Mutating a Minibinder Against a DUF4276 Protein

The target is a DUF4276 domain-containing protein from Bacteroidota.

Target sequence: MEKGNRLVFIVEGDCEVTFINKMIIPYLYKYVGTYQWSMNAQKITTNRKLNRKGGNVNYTYLKNEVERVAAQQGNVWITTFLDFFRLPNDFPNYSLECRNIDAIEEGIKSDLGYERLVPYIQKYEFETLLFVSMDGFNLLLDDSGQLDQIQEIIDSYANVEDINGGVETAPSKRLLRIFNYNKVADSGLVLDELDVETMRAKCPRFDKWIEELIGIIQSVANAS

Starting binder: QRPSPSDEEEELEIKKALKRMLRDILQALFGGLDDDDDDYNDDYDDDNGSSPNGGSYSEVEDQLKQQMEQLERQLLRQLRERRRRR

Structure prediction before any mutation:
Amino acid sequence: MEKGNRLVFIVEGDCEVTFINKMIIPYLYKYVGTYQWSMNAQKITTNRKLNRKGGNVNYTYLKNEVERVAAQQGNVWITTFLDFFRLPNDFPNYSLECRNIDAIEEGIKSDLGYERLVPYIQKYEFETLLFVSMDGFNLLLDDSGQLDQIQEIIDSYANVEDINGGVETAPSKRLLRIFNYNKVADSGLVLDELDVETMRAKCPRFDKWIEELIGIIQSVANAS
Amino acid sequence: QRPSPSDEEEELEIKKALKRMLRDILQALFGGLDDDDDDYNDDYDDDNGSSPNGGSYSEVEDQLKQQMEQLERQLLRQLRERRRRR
């Protein structure tokens, strides 16, 4: 019996599951060619005894989740969507002195050894993607001072992914200070006014990730 | 009929008002929840911000959004009807 291809997104929390399910997966389905694909997002399991999912991630939890998904039947491709901001120091090739996201992604792939794995870490966090235009903030906020502060951040960076991810400068921390941002209540409302094409145009690492996924979807034969 | 620039501005204000109302509702329902964000203490191994069924926030949010979209359509219809009666 021929099994279809699967693409599984391993993510940190509920907001990321919603983002992948509502925006990324529908976008990728536009590029499905002659091969059958199913796609889903799921949270990392953080406590197997209590069946908890999500929360703070360490590398052991990610490794276990990848291995669990990779053991499923069929042609299973695995990608991730993880924040670089608070990334734990137990990840392969992590360096406090030189935080090189590409090296960490390469280290994950090498350590796990699964050929159908595309590790992706968002520079610098999920909220980076909210800064690709003012459209979401313009509808959500009424205060011109708040809107001007967000516009100044966007204007300060030629590349949206360069909006810094340090303790005091992470995208989410900037939004918290400006308008009391709450990820659960606000992120989806901002995203409703954005689209994946704009994210690709403004975020080169994100764009490369999407291009790689599209390439897989269009070129990989069904599992035999 | 194409709306005039002032008509577009008026309809945009309705959209903004509805979005901000939805935000207030979501803040009241979920504003105390941190999905995976603990800025102050990485020592604490407590998964309080996660839903056991990852999809429950999405279902409530989707229902609220659907209701607000229906309301938006009704308000815009009433506004456009008032413009025709001038």

All structures here are models, and whether a mutation strengthens, weakens or maintains binding is calculated, not measured.

Problem. Binder Lys15 touches target Leu139 and pairs with Glu193, while Leu33 and Gly54 only graze the target. What follows from lysine 15 to arginine, leucine 33 to methionine and glycine 54 to isoleucine?

Solution. Predicted binding is essentially unchanged. Arg15 drifts from its partners, Met33's backbone hydrogen-bonds to target Asn182, and Ile54 meets target Asp14. Gains and losses may cancel.

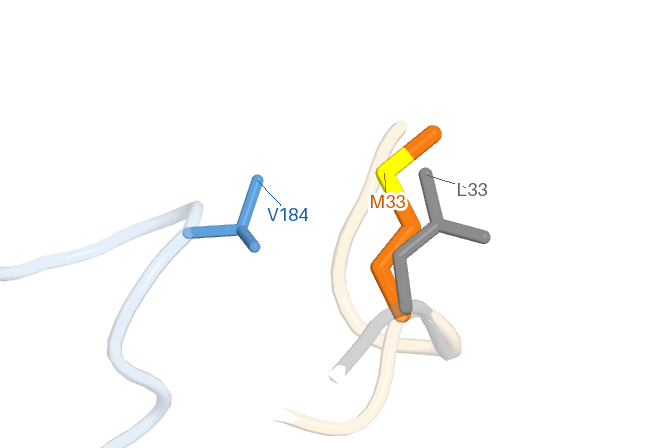
Leucine 33 to methionine near target Val184, with the old side chain gray, the new one orange and the target blue. In every panel, a dashed line is a polar contact in that particular model; only those that persist from model to model count as bonds in the text.

Problem. Binder Arg20 bonds to the backbone of target Leu139 and Leu141 and forms a salt bridge with Asp142. What if we mutate arginine 20 to glutamine and, in the loop, aspartate 47 to arginine and serine 50 to alanine?

Solution. Affinity is expected to hold. Gln20 touches target Leu140 and hydrogen-bonds to Asp142, while binder Lys16 takes over the salt bridge, perhaps compensating. The new loop residues make no lasting contact.

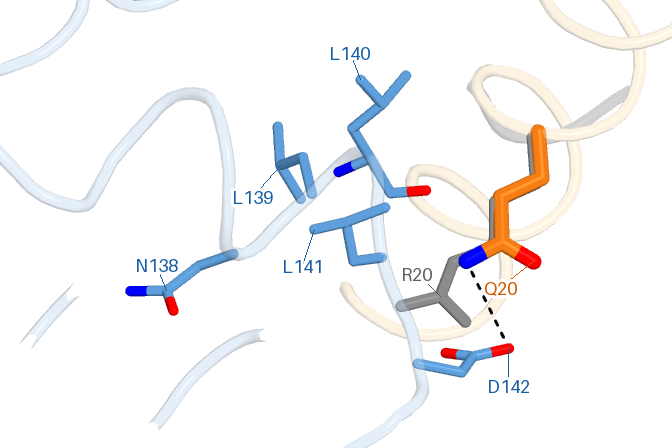
Arginine 20 to glutamine beside target residues Asn138 through Asp142.

Problem. Binder Lys16 rests on target Leu139, Asp35 bonds to the backbone of target Asp14 and Cys15, and Asp36 pairs with target Lys183. How does a mutant with lysine 16 to tyrosine, aspartate 35 to histidine and aspartate 36 to glutamate fare?

Solution. It is computed to be strongly unfavorable. No reliable binding arrangement emerges, so contacts cannot tell us which mutation is responsible.

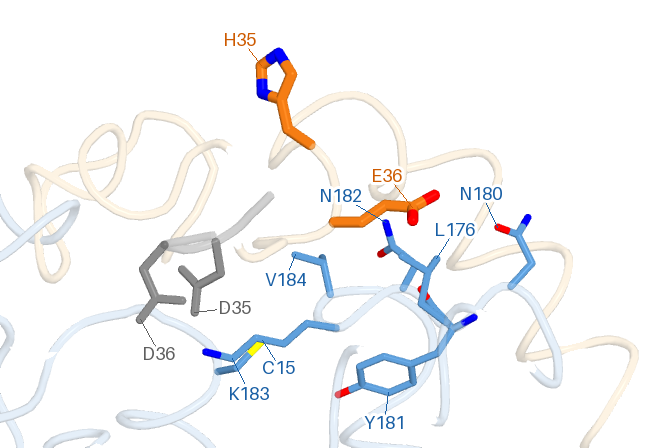
Aspartate 35 to histidine and aspartate 36 to glutamate, overlaid on the earlier pose near target Cys15, Lys183 and Val184.

Problem. Binder Arg20 holds target Asp142, Asp35 lies against target Cys15, and Asp39 is free. What about arginine 20 to isoleucine, aspartate 35 to glutamate and aspartate 39 to glutamate?

Solution. Predicted binding stays level. Ile20 simply leans on target Asp142, and Glu35 loses the backbone bonds. Binder Lys16 now bonds to the backbone of target Asn138 and Leu141, again seeming to cover for Arg20.

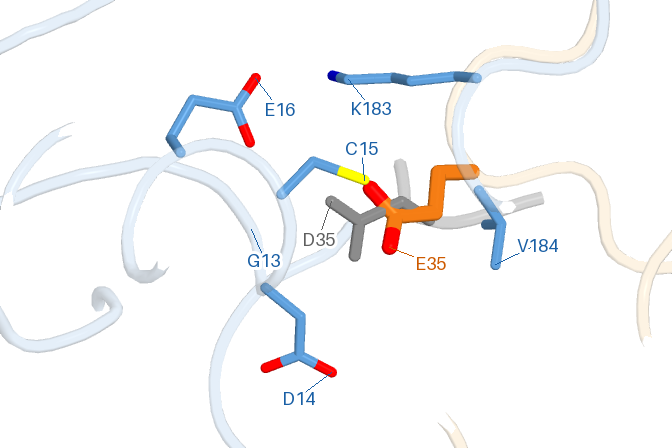
Aspartate 35 to glutamate near target Asp14, Cys15, Glu16 and Lys183.

Problem. Binder Lys19 lies across target Leu139, Leu140 and Leu189 and pairs with Asp192 and Glu193. Asp36 pairs with target Lys183, and Ser58 brushes target Thr18. What comes of lysine 19 to phenylalanine, aspartate 36 to glutamate and serine 58 to proline?

Solution. The mutant is expected to reduce affinity. Phe19 covers the leucines but cannot form salt bridges, Glu36 disengages, and Pro58 stays peripheral. Both mutants carrying Glu36 have suffered, making it a suspect, though proline may also disturb the second helix.

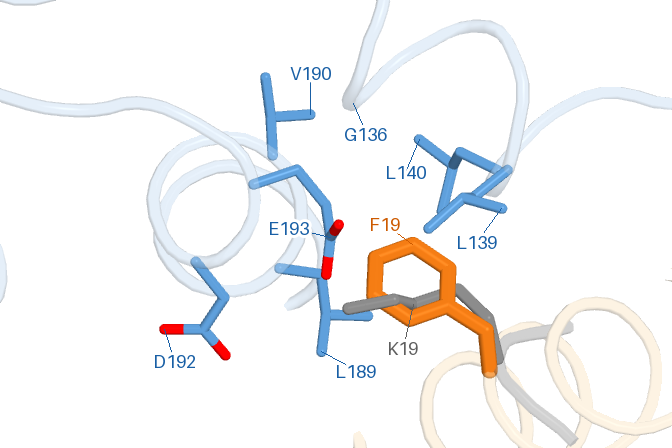
Lysine 19 to phenylalanine among target Leu139, Leu140, Leu189, Asp192 and Glu193.

Problem. Binder Gly31's backbone bonds to target Asn182, Tyr57 touches target Asp14, and Lys65 pairs with target Asp192. How do glycine 31 to leucine, tyrosine 57 to valine and lysine 65 to tyrosine play out?

Solution. Predicted binding is reduced. Tyr65 touches target Leu189 and hydrogen-bonds to Gly188 and Asp192, but Leu31 and Val57 lose contact. Valine may be too short, and the loop may need glycine's flexibility.

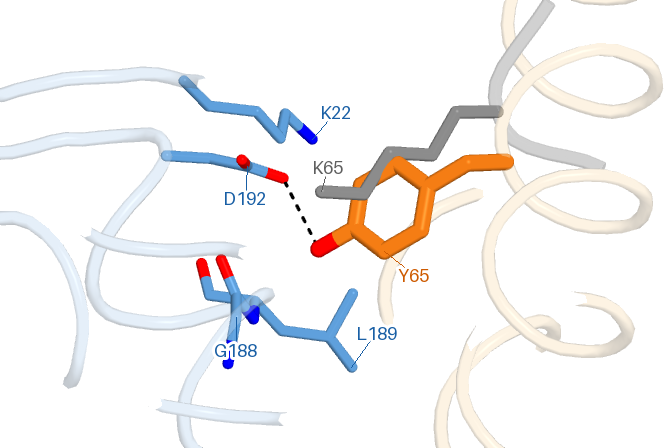
Lysine 65 to tyrosine near target Gly188, Leu189 and Asp192.

Problem. Binder Leu26 sits on target Ala185 and Leu189, while Asp62 and Lys65 pair with target Lys22 and Asp192, respectively. What happens with leucine 26 to arginine, aspartate 62 to asparagine and lysine 65 to isoleucine?

Solution. The combination is computed to be unfavorable. Both salt bridges vanish, and Arg26 keeps leucine's partners. Placing a charge on that nonpolar patch plausibly adds to the cost.

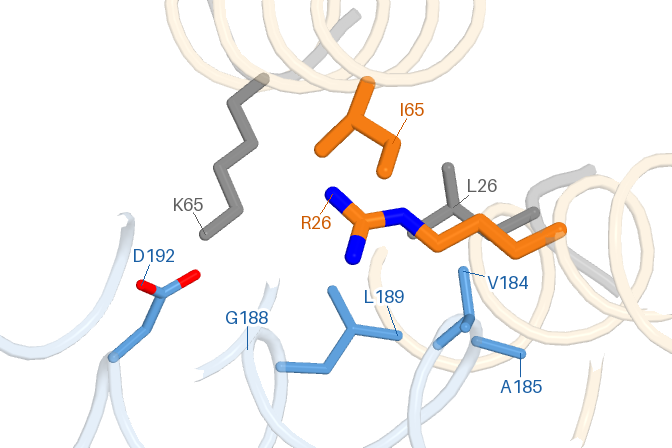
Leucine 26 to arginine and lysine 65 to isoleucine near target Ala185, Leu189 and Asp192.

Problem. Binder Lys19 spans the target's leucine patch and its acidic rim, Asp47 is free, and Ser58 skims target Thr18. What do lysine 19 to arginine, aspartate 47 to arginine and serine 58 to glutamine do?

Solution. They are computed to be roughly neutral. Arg19, also long and positive, reproduces lysine's contacts. Gln58 hydrogen-bonds to target Thr18, but binder Arg20 loses its bond to target Leu139.

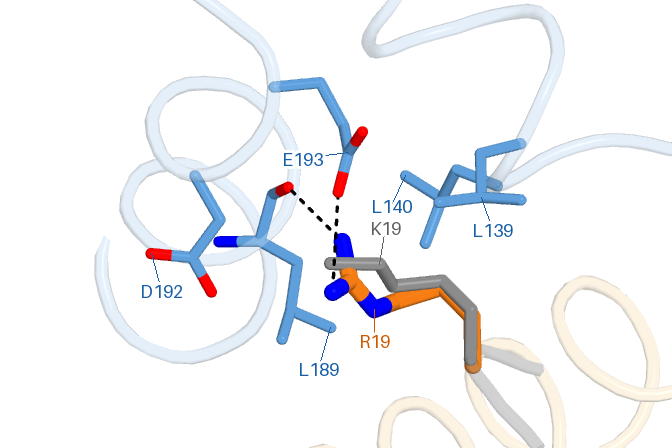
Lysine 19 to arginine beside target Leu139, Leu189, Asp192 and Glu193.

Problem. Binder Arg23 lies against target Leu140, Phe179 and Leu189 and pairs with Asp186. Asp39 is free, and Glu61 grazes target Gly188. What should we expect from arginine 23 to glutamate, aspartate 39 to glutamate and glutamate 61 to aspartate?

Solution. Predicted binding is sharply reduced, with no trustworthy pose. Glu39 was tolerated earlier, so the likeliest cause is Glu23, which would set a negative charge against target Asp186.

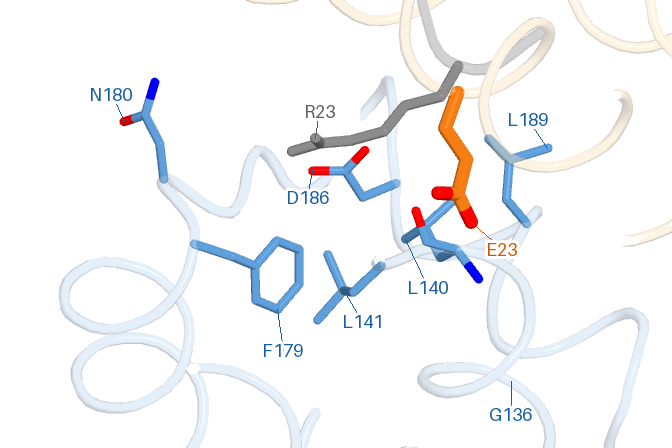
Arginine 23 to glutamate, overlaid on the earlier pose near target Leu140, Phe179 and Asp186.

Problem. Binder Lys19 pairs with target Asp192 and Glu193, Phe30 covers target Val184, and Asp35 bonds to the target backbone. Where do lysine 19 to valine, phenylalanine 30 to leucine and aspartate 35 to serine leave us?

Solution. Little change in affinity is expected. Val19 retains only target Leu139, Leu30 still covers Val184, and Ser35 lets go. Position 19's salt bridges thus look dispensable, and their loss alone probably does not explain the Phe19 mutant.

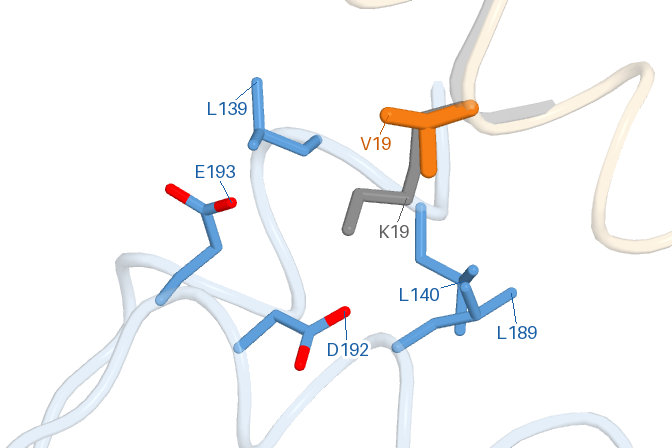
Lysine 19 to valine near target Leu139, Leu189 and Glu193.

Problem. Binder Leu12 and Ser58 just reach target Leu139 and Thr18, respectively, and Asp46 is free. What results from leucine 12 to tyrosine, aspartate 46 to serine and serine 58 to tryptophan?

Solution. Predicted binding is about the same. Tyr12 settles on target Leu139, and Trp58 spreads over target Asp14, Cys15 and Val184. Why the added contact brings no gain is unclear.

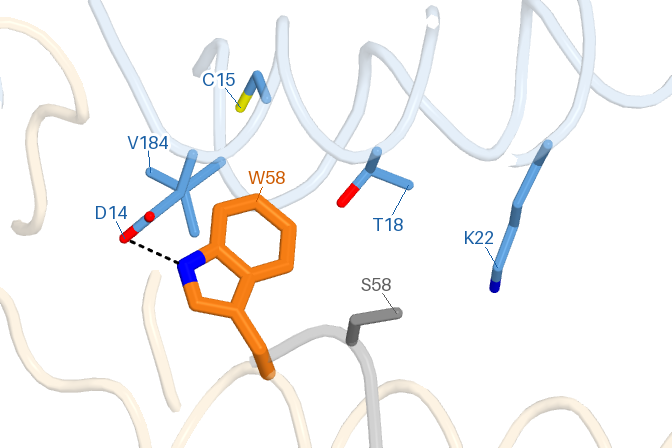
Serine 58 to tryptophan near target Asp14, Cys15 and Val184.

Problem. Binder Lys16 touches target Leu139, Phe30 touches target Val184, and Asp47 touches nothing steadily. What of lysine 16 to isoleucine, phenylalanine 30 to valine and aspartate 47 to proline?

Solution. A loss of affinity is expected. Ile16 and Val30 keep those partners, but the binder shifts and its Gly31 releases target Asn182. Both mutants lacking Lys16 have fared poorly, hinting that its charge matters near target Asp142.

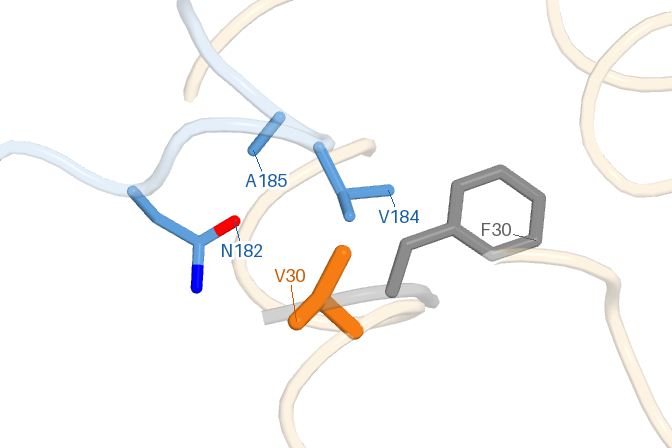
Phenylalanine 30 to valine beside target Asn182, Val184 and Ala185.

Problem. Binder Phe30 rests on target Val184, Ser51 is free, and Gly54 grazes target Asp14. What is the effect of phenylalanine 30 to isoleucine, serine 51 to tyrosine and glycine 54 to histidine?

Solution. The mutant is computed to be about neutral. Ile30 keeps target Val184, suggesting that a ring is unnecessary. His54 meets target Asp14 and Val184 as binder Tyr57 leaves Asp14, perhaps an even trade.

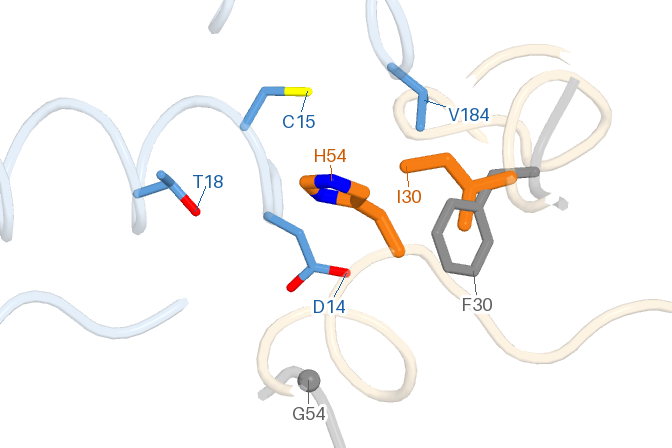
Glycine 54 to histidine and phenylalanine 30 to isoleucine near target Asp14 and Val184, with the old binder overlaid on the new pose.

Problem. Binder Arg23 and Lys65 pair with target Asp186 and Asp192, respectively, and Asp39 is free. How would arginine 23 to methionine, aspartate 39 to asparagine and lysine 65 to methionine do?

Solution. They are expected to reduce affinity greatly, and no dependable pose is found. Methionine is long but uncharged, so both Arg23 replacements suggest that its positive tip matters, although neither was tested alone.

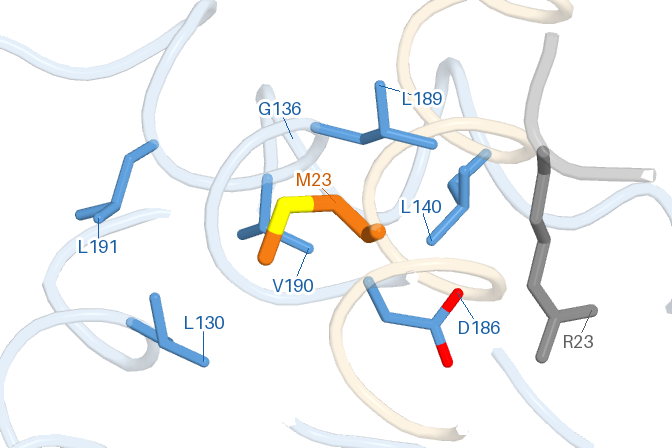
Arginine 23 to methionine, overlaid on the earlier pose near target Leu140, Asp186 and Leu189.

Problem. Binder Asp35 bonds to the backbone of target Asp14 and Cys15, while Asp34 and Asp47 are unengaged. What follows aspartate 34 to threonine, aspartate 35 to methionine and aspartate 47 to glutamate?

Solution. Predicted binding is preserved. Met35 detaches, and Thr34 brushes target Asn182. Asp35 again seems expendable, perhaps because repulsion from target Asp14 and Glu16 offsets its bonds.

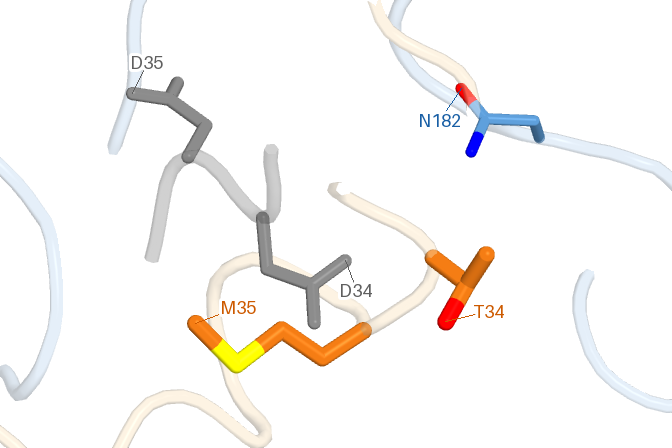
Aspartate 35 to methionine and aspartate 34 to threonine near target Asn182, with the old binder overlaid on the new pose.

Problem. Binder Lys19 reaches target Leu139, Leu140, Leu189, Asp192 and Glu193, Tyr40 is free, and Glu61 skims target Gly188. What do we get from lysine 19 to arginine, tyrosine 40 to asparagine and glutamate 61 to phenylalanine?

Solution. Predicted binding is improved, and this mutant replaces the starting binder as the working design. Phe61 lies on target Thr18 and Gly188, Arg19 keeps Leu139 and Glu193, and Asn40 scarcely touches. As the binder shifts, its Tyr57 bonds to target Val184's backbone and its Lys16 pairs with target Asp142, while its Arg20 loses its bonds to the target backbone. Arg19 appeared earlier in a neutral mutant, so Phe61 is the likelier contributor, its ring suiting the surface left open by the target's glycine.

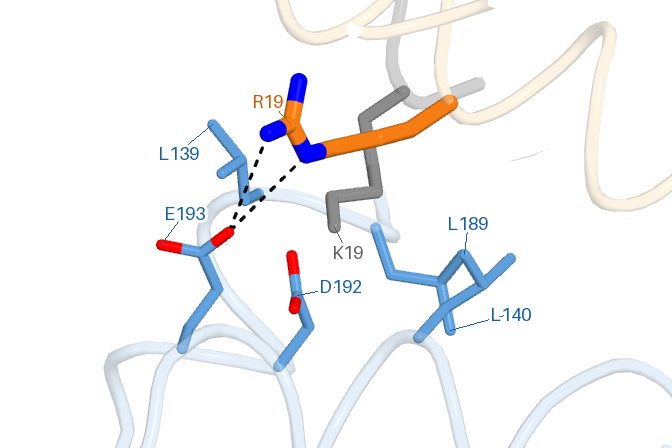
Lysine 19 to arginine among target Leu139, Leu140, Leu189 and Glu193.

Problem. In the working design, Ser56 is free, Ser58 hydrogen-bonds to target Thr18, and Lys65 pairs with target Asp192. What about serine 56 to glutamate, serine 58 to glutamine and lysine 65 to methionine?

Solution. The mutant is expected to enhance affinity and becomes the working design. Gln58 lies on target Thr18 and hydrogen-bonds to Asn21, Met65 leans on target Asp192, and Glu56 stays free. Binder Phe61 also reaches target Lys22. Gln58 brought no net gain earlier, so any benefit may depend on the repositioned helix. Met65's tolerance here further implicates Met23 in their shared mutant.

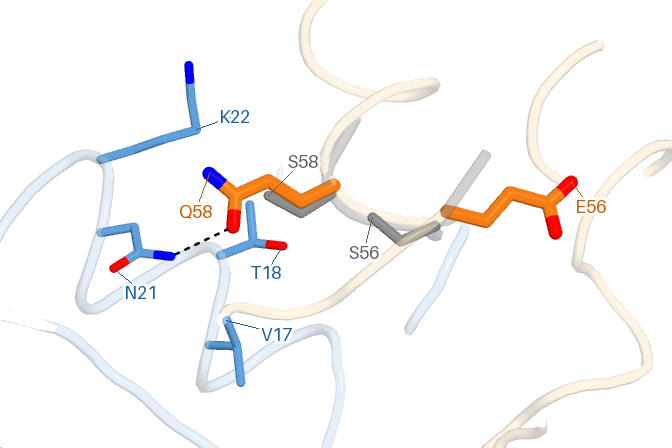
Serine 58 to glutamine and serine 56 to glutamate near target Thr18, Asn21 and Lys22.

This last working design is the best overall, with predicted binding far improved over the start and a confidently modelled interface.

Final binder: QRPSPSDEEEELEIKKALRRMLRDILQALFGGLDDDDDDNNDDYDDDNGSSPNGGEYQEVFDQLMQQMEQLERQLLRQLRERRRRR

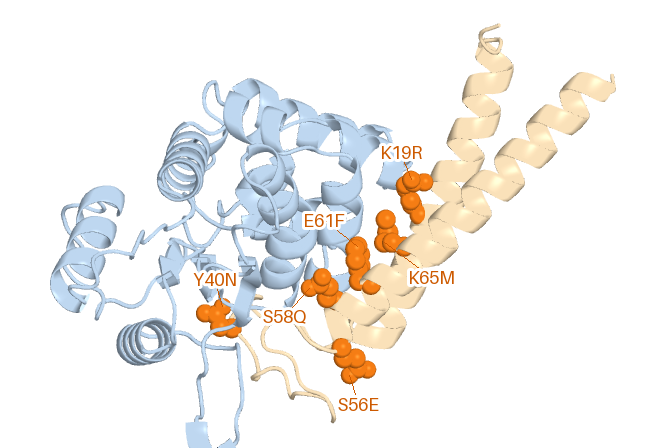
The final complex, with the target pale blue, the binder pale orange and side chains that differ from the start as orange spheres.

What does this target want? Since mutations came in groups, each preference is an inference. On the binder's first helix, the predictions favor Arg23 against target Asp186 above all, and Lys16 near target Asp142. They also favor nonpolar side chains on target Val184, Ala185 and Leu189, supplied by binder Leu22, Leu26 and a sizeable residue at 30. Binder positions 19 and 20 are more forgiving.

On the second helix, they favor Tyr57 at target Asp14, Cys15 and Val184, Gln58 reaching target Asn21, Phe61 over target Thr18 and Gly188, and Asp62 paired with target Lys22. Binder position 65 need not be charged.

Most loop mutations tried accompany little predicted change, but the predictions argue for keeping binder Gly31 and Asp36. They also argue against an acidic or neutral residue at binder position 23, an uncharged one at 16, a charge at 26, a small side chain at 57 and proline at 58.